Side-chain swaps in an antibody Fv modelled against a dinitrogenase iron-molybdenum cofactor protein

The surface covered by the binder was made of several helices, a strand and adjoining loops, where hydrophobic side chains lay among acidic and basic ones. It belonged to a dinitrogenase iron-molybdenum cofactor protein from Actinomycetaceae, of which the sequence below may be one domain.

Target sequence: MKLAIPVTPDGAVDHRWGRAHNVAVVDIADDDTVSSWDVHEVSWDELHDSGTHGAHHARIVRWLRENAVEAVIVNHCGQGMVNTMQKMGLLIVWDADGDAAVCVDAAVPRIREALQGDVAAG

Starting Fv, heavy and light chains: VH: EVQLVESGGGVVQPGGSLRLSCVASGFTFSSYDMNWVRQAPGKGLEWVAFVSYNGNHKYYAESVRGRFTISRDDSKNTVFLQMDSLRPEDTAIYYCAKLLFKYEDGTLINYFDHWGQGTLVTVSS VL: QSALTQPASVSGSPGQSITISCTGTTSGILRRVPYSWYQQHPGKAPKAIIFDDSKRPSGISNRFSGSKFGNTASLTISGLQAEDEADYYCAATYRKGRHLFGGGTKVTVL

Predicted structure:
Amino acid sequence: MKLAIPVTPDGAVDHRWGRAHNVAVVDIADDDTVSSWDVHEVSWDELHDSGTHGAHHARIVRWLRENAVEAVIVNHCGQGMVNTMQKMGLLIVWDADGDAAVCVDAAVPRIREALQGDVAAG
Amino acid sequence: EVQLVESGGGVVQPGGSLRLSCVASGFTFSSYDMNWVRQAPGKGLEWVAFVSYNGNHKYYAESVRGRFTISRDDSKNTVFLQMDSLRPEDTAIYYCAKLLFKYEDGTLINYFDHWGQGTLVTVSS
Amino acid sequence: QSALTQPASVSGSPGQSITISCTGTTSGILRRVPYSWYQQHPGKAPKAIIFDDSKRPSGISNRFSGSKFGNTASLTISGLQAEDEADYYCAATYRKGRHLFGGGTKVTVL
Repeated sequence: MKLAIPVTPDGAVDHRWGRAHNVAVVDIADDDTVSSWDVHEVSWDELHDSGTHGAHHARIVRWLRENAVEAVIVNHCGQGMVNTMQKMGLLIVWDADGDAAVCVDAAVPRIREALQGDVAAG
Repeated sequence: EVQLVESGGGVVQPGGSLRLSCVASGFTFSSYDMNWVRQAPGKGLEWVAFVSYNGNHKYYAESVRGRFTISRDDSKNTVFLQMDSLRPEDTAIYYCAKLLFKYEDGTLINYFDHWGQGTLVTVSS
Repeated sequence: QSALTQPASVSGSPGQSITISCTGTTSGILRRVPYSWYQQHPGKAPKAIIFDDSKRPSGISNRFSGSKFGNTASLTISGLQAEDEADYYCAATYRKGRHLFGGGTKVTVL
């Protein structure tokens, strides 16, 4: 499964989602280990100010879909993006702070449990 | 006029294989995710498989995982479904469906806007 | 064993309004994702009539309306006509491009 987490250059959680400069796409193997950690220079901090809020939200939606993201780990997030990500069926893990790798490791069991609730229809 | 034309259906014994094709026209094929949806005789719709517009992501229903393979060839405007190890419960009309996915001003557009007429697959001894 | 439960059949007389329910039986994700509705006449392919819970594709009559409250989506057909006699499927989209279909509802015009 793939998770997205905004990161600072020193590997901490960036508290901003919509204005993050770097976002890591983290691939979690079936045994709950991190199999890849790919930092994307999305430059949302710069792009946020170059157009409308609607155009910026569409940019984030496209990026999430193209990277097959299933969950987002954030400190906080604006309500418009919360509503949109929930409509995409994404899970949001709140209040992440400090070391990003530690936050991912702590979140994985909770994400797995929540996603397992969806499989029964299948 | 968007058109989706399925072919490759037929009668096959259990354990056999078939390859379905869906030829698309009337839209920029490489811009859209494509899907297979099936309907057993007298039953409801069941989503089967998904391939993303760029081919990078492929997803399957649990009932077909490991037996079916979706693929696309953008040079031929065609999506394929390779079906191996067929079972009697795979008997259905198989529809090709175009996914319209787009975000506009708080609206998430995400539905099958065009369907083919389907091709019948019968798995029986 | 669909995660989306629909009544097997609904009937009405010409000119009346009918409502078809679609209830999710699991997770908070199904409460938050948008629902769509498909109409299927016998021997025909399905056709989308509602998306994003309540919106109509171009060319769909305003006699079809959709709503969602909690984990229940609803399709209402007003001014019921003979050509509305068909099967109707709700669908929800969730992760990995999957679409979950309800079991379908046969609408009969009396």

All structures were predicted, and every outcome came from comparing computed interfaces rather than from measurement. Residues were numbered sequentially along each chain, not by an antibody convention. Each round was built on and compared with the parent sequence, the best design up to that point, and its swaps were carried forward only if it ranked higher.

Round 1. Tyrosine was put in place of heavy Asp33, which formed a salt bridge from CDR-H1 to target Arg65. The variant ranked far lower. It could not be placed on the target with confidence, probably because a bulky neutral ring was a poor substitute for the carboxylate facing arginine.

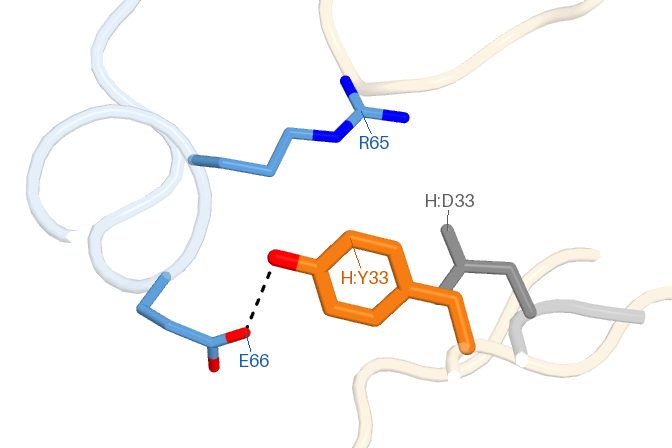
Tyrosine (orange) in place of heavy Asp33 (gray), with target Arg65 and Glu66 (blue). Only one of the repeated predictions is pictured each time, with dashes for its possible hydrogen bonds; the text goes by what most predictions agree on, which may be fewer bonds.

Round 2. Valine in place of heavy Asp105 was combined with tryptophan in place of light Arg95. The aspartate had only grazed target Gly54, whereas the arginine lay against target Glu70 and Leu115 and formed a salt bridge with the former. Computed binding went down sharply, and no reliable arrangement of the complex emerged. Loss of the charge pair was a plausible cause, although neither swap was tested alone.

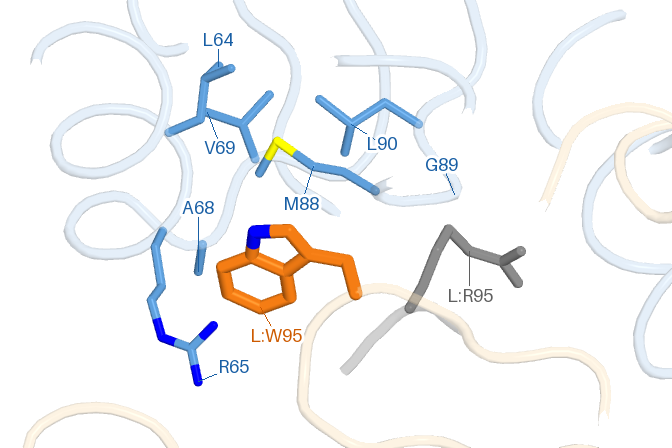
Tryptophan in place of light Arg95, with target residues including Arg65, Ala68 and Met88.

Round 3. Leucine was tried in place of heavy Phe101, a CDR-H3 residue resting on target Val61 and Arg65. This design fell far below the parent sequence. Its position on the target became uncertain, suggesting that the site needed the broad, flat face of a ring and that hydrophobicity alone was insufficient.

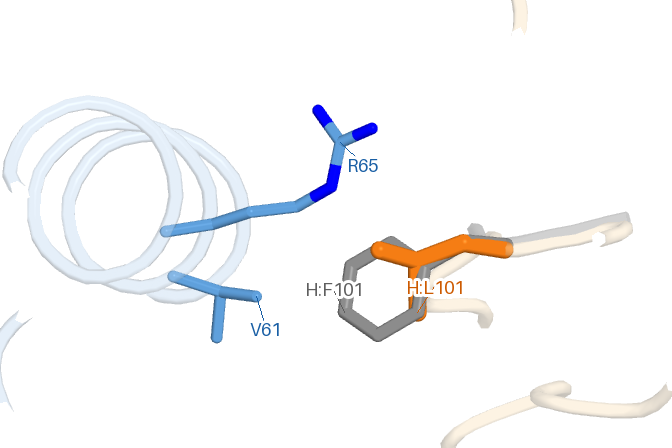
Leucine in place of heavy Phe101, with target Val61 and Arg65.

Round 4. The swap was tyrosine in place of heavy Leu99, which made marginal contact with target Arg65. Computed binding went down. The tyrosine found no stable partner, and the Fv shifted. New packing appeared elsewhere, but hydrogen bonds were lost from heavy Tyr53 and His57 to target Glu66 and from heavy Tyr103 to target Thr84. The larger side chain may have displaced the surrounding loops.

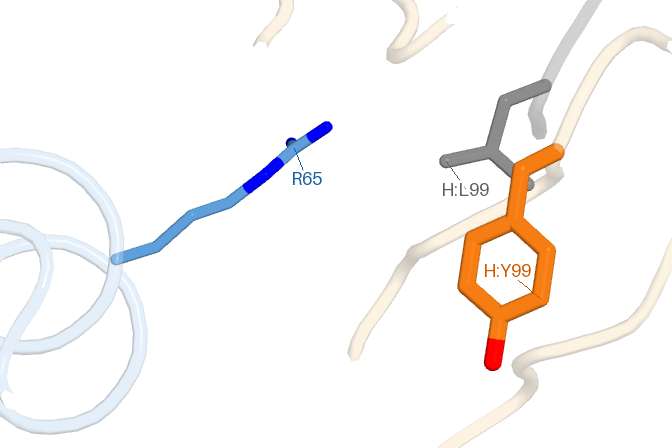
Tyrosine in place of heavy Leu99, with target Arg65.

Round 5. Asparagine was introduced in place of heavy Leu108, which lay against target Lys87 and Met88. The result ranked far lower, with no dependable placement of the Fv. A short polar amide was presumably ill suited to covering methionine and the hydrocarbon stem of lysine.

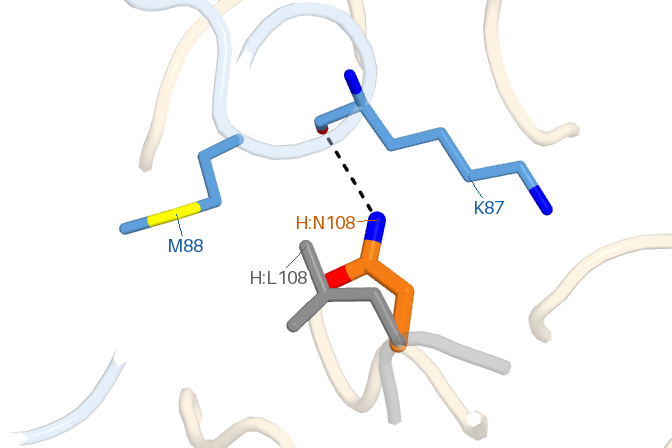
Asparagine in place of heavy Leu108, with target Lys87 and Met88.

Round 6. Histidine was put in place of heavy Tyr103, which contacted target His57, Ala58, Val61 and Thr84 and hydrogen-bonded to the threonine. Computed binding dropped. Histidine kept that hydrogen bond but packed only against target Val61, so the larger ring's wider coverage was probably what mattered.

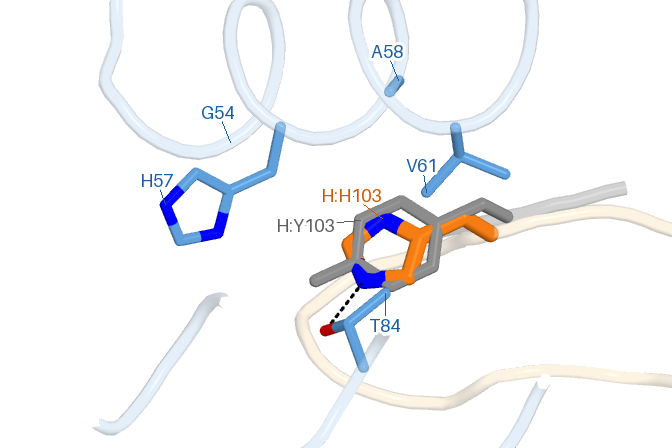
Histidine in place of heavy Tyr103, with target Gly54, His57, Ala58, Val61 and Thr84.

Round 7. Valine was tried in place of light Thr93, a CDR-L3 residue with no persistent target contact. The variant ranked higher and became the parent sequence. Valine did not engage the target either, and light Arg95 lost its packing against target Glu70, so the contacts did not explain the gain.

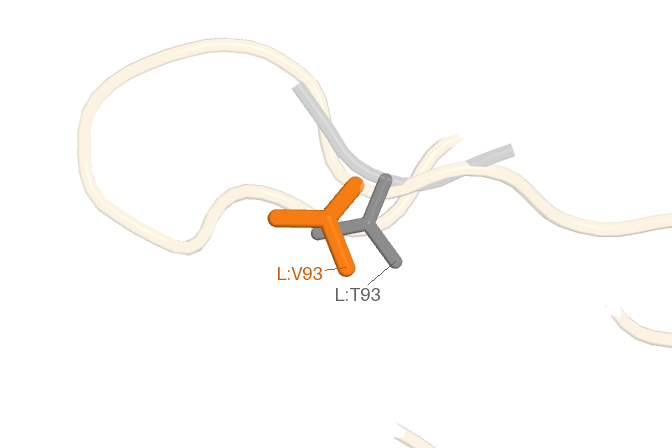
Valine in place of light Thr93, with no target residue near enough to be drawn.

Round 8. Glutamate in place of heavy Asp33 accompanied glycine in place of light Tyr94. The aspartate had paired with target Arg65, and the tyrosine had rested on target Asp118. Together the swaps ranked lower. Glutamate preserved the salt bridge, glycine merely brushed target Met88, and light Arg95 gained packing against target Glu70 and Gly89. Removing the ring may have cost contact area and loosened CDR-L3, but the longer acid could also have contributed.

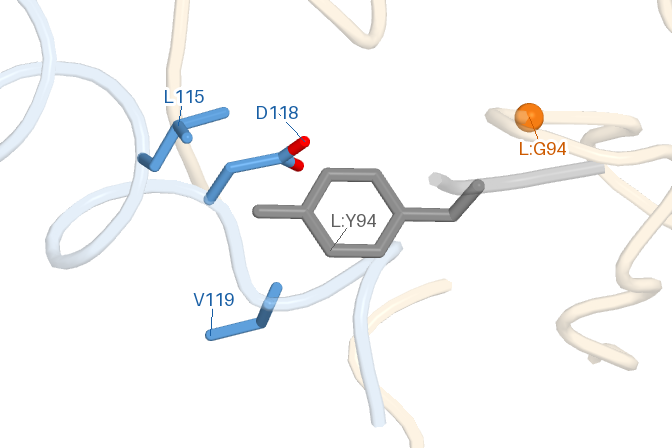
Glycine in place of light Tyr94, with target Leu115, Asp118 and Val119.

Round 9. CDR-L1 received aspartate in place of light Ser27 and methionine in place of light Ile29. The serine had touched and hydrogen-bonded to target Asp118, while the isoleucine contacted target Leu91 and Asp118. Computed binding went down. Methionine lay against target Gly89 and Leu91, and the new aspartate sat close to target Asp118. Exchanging a hydrogen bond for repulsion between acids was a likely penalty, though it was not isolated from the other swap.

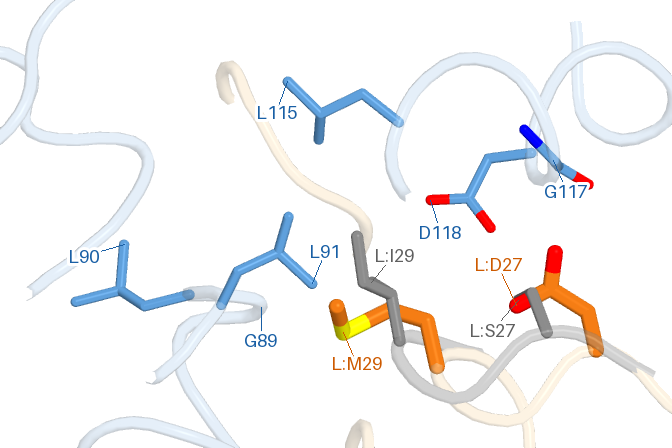
Aspartate in place of light Ser27 and methionine in place of light Ile29, with target residues including Gly89, Leu91 and Asp118.

Round 10. Glutamate was introduced in place of light Gly28, which scarcely reached target Asp118. Computed binding went up, and the swap joined light Val93 in the parent sequence. The glutamate only skimmed target Leu91 and Ala114, while target Asp118 gained a hydrogen bond from light Tyr94 and lost its packing with light Ile29. The benefit may have been indirect, since replacing glycine restricts a loop's flexibility.

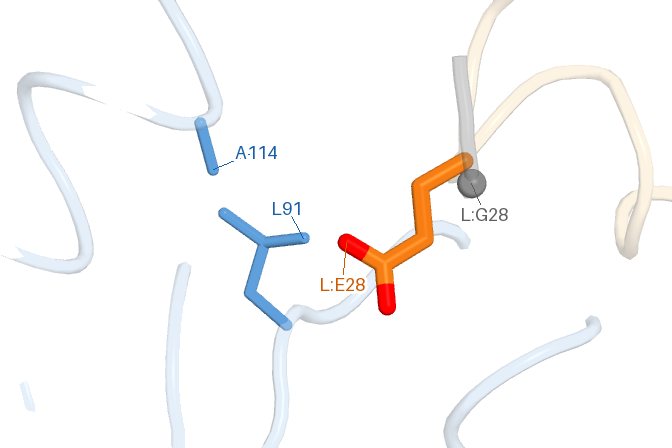
Glutamate in place of light Gly28, with target Leu91 and Ala114.

Round 11. The swap was isoleucine in place of light Leu100, which had glancing contact with target Ala120. The ranking was essentially unchanged, and the parent sequence was kept. Isoleucine made no lasting target contact, consistent with a conservative change at the edge of the interface.

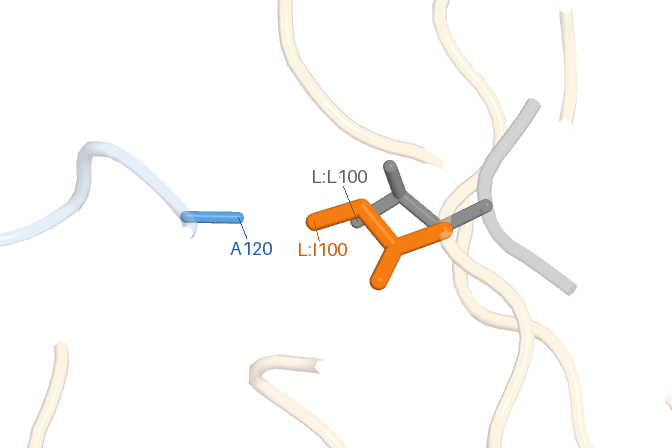
Isoleucine in place of light Leu100, with target Ala120.

Round 12. Tyrosine was put in place of heavy Phe101, whose ring lay on target Val61 and Arg65. Computed binding held about level, so phenylalanine stayed. Tyrosine retained the packing against target Arg65, though not Val61. Alongside the leucine result in round 3, this suggested that an aromatic ring was the important feature.

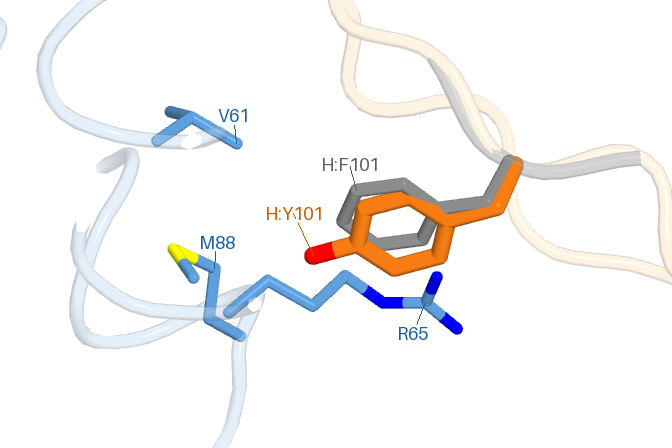
Tyrosine in place of heavy Phe101, with target Val61, Arg65 and Met88.

Round 13. Histidine was tried in place of light Arg32, which lay against target Gln86 and hydrogen-bonded to it. The variant ranked about equal to the parent sequence and was not retained. Histidine kept the packing without the hydrogen bond, and light Ala3 gained contact with target Val119. The bond apparently contributed little, or its loss was offset.

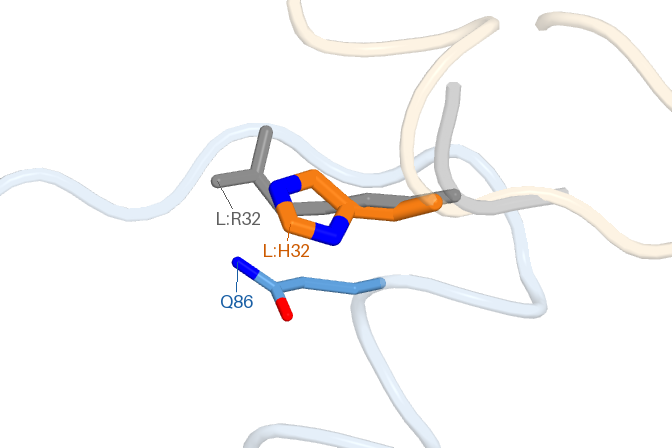
Histidine in place of light Arg32, with target Gln86.

Round 14. Tryptophan was introduced in place of light Leu30, which only grazed target Ala120. A large fall in computed binding followed. The indole hardly reached target Asp118, and the Fv moved. Heavy Phe101 gained contact with target Met88, but light Ile29 left target Gly89, and light Ser27 and Arg32 lost their hydrogen bonds to target Asp118 and Gln86, respectively. The bulky ring probably disturbed the seating of CDR-L1.

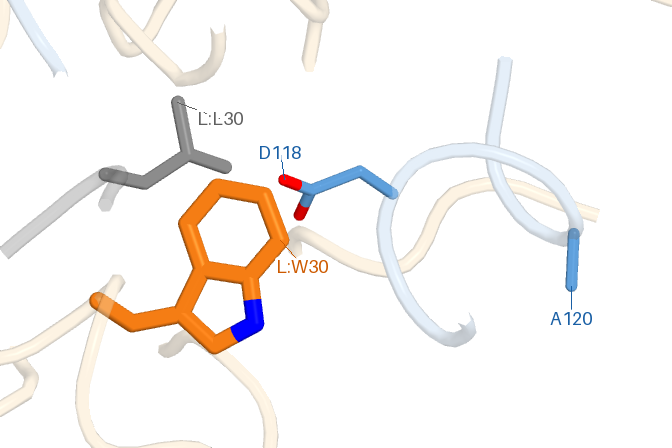
Tryptophan in place of light Leu30, with target Asp118 and Ala120.

Round 15. Arginine in place of light Tyr35 was combined with leucine in place of light Lys96. The tyrosine had no consistent target contact, whereas the lysine lay against target Glu70 in a salt bridge. The design ranked higher, and both swaps entered the parent sequence. In a shifted complex, leucine packed against target Ala68 and Glu70 and formed a backbone-to-backbone hydrogen bond with target Gly89. Arginine rested on target Lys87 despite their like charges. Heavy Tyr53 and Phe101 gained packing against target Arg65 and Met88, respectively, and heavy Asn110 hydrogen-bonded to the backbone of target Lys87. Hydrogen bonds from heavy Tyr53 to target Glu66 and from light Ser27 to target Asp118 were lost, as was contact between light Ile29 and target Gly89. The new fit seemingly outweighed these losses, but neither swap could be credited alone.

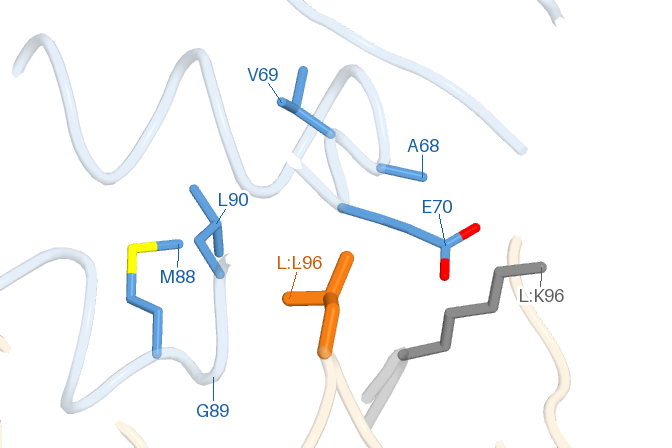
Leucine in place of light Lys96, with target residues including Ala68, Glu70 and Gly89.

Round 16. Aspartate was put in place of light Leu96, which contacted target Ala68 and Glu70 and the backbone of Gly89. Computed binding went down. The Fv shifted, the aspartate formed a backbone hydrogen bond with target Met88 instead, and packing was lost between heavy Tyr53 and target Arg65 and between light Arg31 and target Gln86. A short acid probably could not replace leucine's nonpolar surface and may have been repelled by target Glu70.

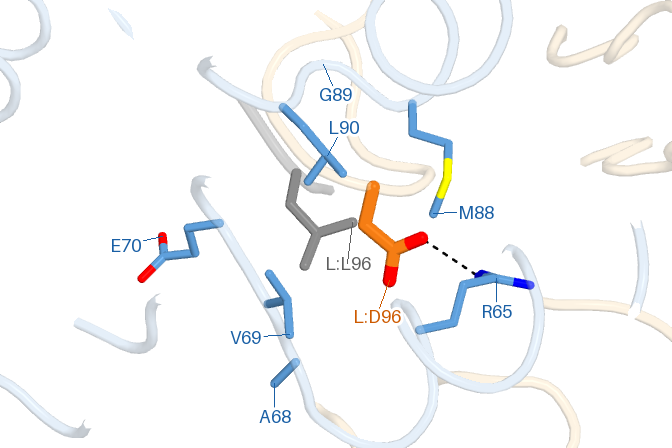
Aspartate in place of light Leu96, with target residues including Ala68, Glu70, Met88 and Gly89.

Round 17. Valine was tried in place of light Arg32, which by then lay against target Asp118 in a salt bridge. The ranking scarcely moved, and arginine was kept. Valine had no stable target contact, and light Tyr94 lost its packing against target Asp118. As in round 13, the arginine appeared dispensable, perhaps because water competed for its polar contacts.

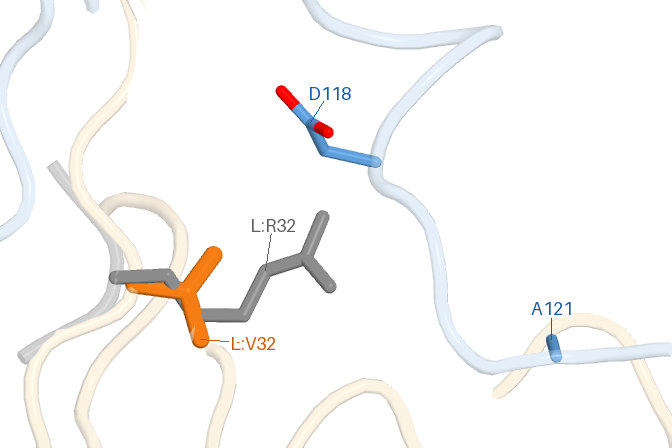
Valine in place of light Arg32, with target Asp118 and Ala121.

The best design was that of round 15, which ranked far higher than the starting Fv and had a confidently predicted interface. Its heavy chain was unchanged. Its light chain carried glutamate in place of Gly28, arginine in place of Tyr35, valine in place of Thr93 and leucine in place of Lys96.

Final Fv: VH: EVQLVESGGGVVQPGGSLRLSCVASGFTFSSYDMNWVRQAPGKGLEWVAFVSYNGNHKYYAESVRGRFTISRDDSKNTVFLQMDSLRPEDTAIYYCAKLLFKYEDGTLINYFDHWGQGTLVTVSS VL: QSALTQPASVSGSPGQSITISCTGTTSEILRRVPRSWYQQHPGKAPKAIIFDDSKRPSGISNRFSGSKFGNTASLTISGLQAEDEADYYCAAVYRLGRHLFGGGTKVTVL

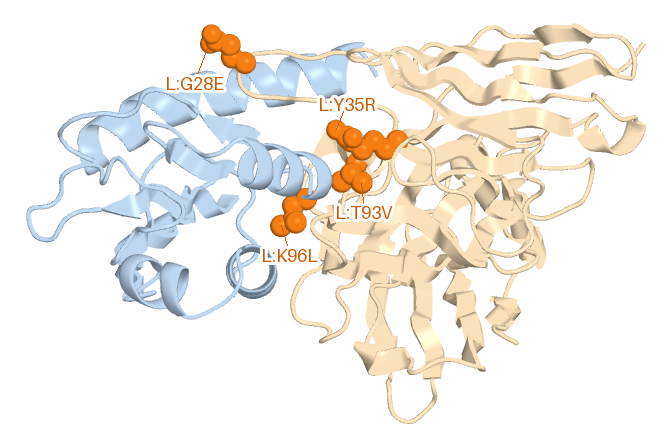
The whole final complex, with the target pale blue, the binder pale orange and the side chains that differ from the start as orange spheres.

On the heavy chain, the predictions favored an acid at position 33 facing target Arg65, and an aromatic ring at 101, where phenylalanine finally covered target Val61, Arg65 and Met88. They also favored tyrosine over histidine at heavy 103, against target His57, Ala58 and Thr84, and a hydrophobic side chain at heavy 108 over target Lys87 and Met88.

On the light chain, they favored valine at 93 and glutamate at 28, which paired with target Arg110 in the final model. Leucine was preferred at light 96, beside target Ala68 and Glu70, in company with light Arg35. Light Ile29 on target Leu91, light Tyr94 on target Asp118 and light Arg95 paired with target Glu70 seemed worth keeping, although each was altered only in a double swap. Light positions 32 and 100 tolerated the changes tried. The predictions argued against smaller or less complementary side chains at the heavy-chain anchors, against bulky rings at heavy 99 or light 30, and against acids near target carboxylates, at light 96 and possibly light 27.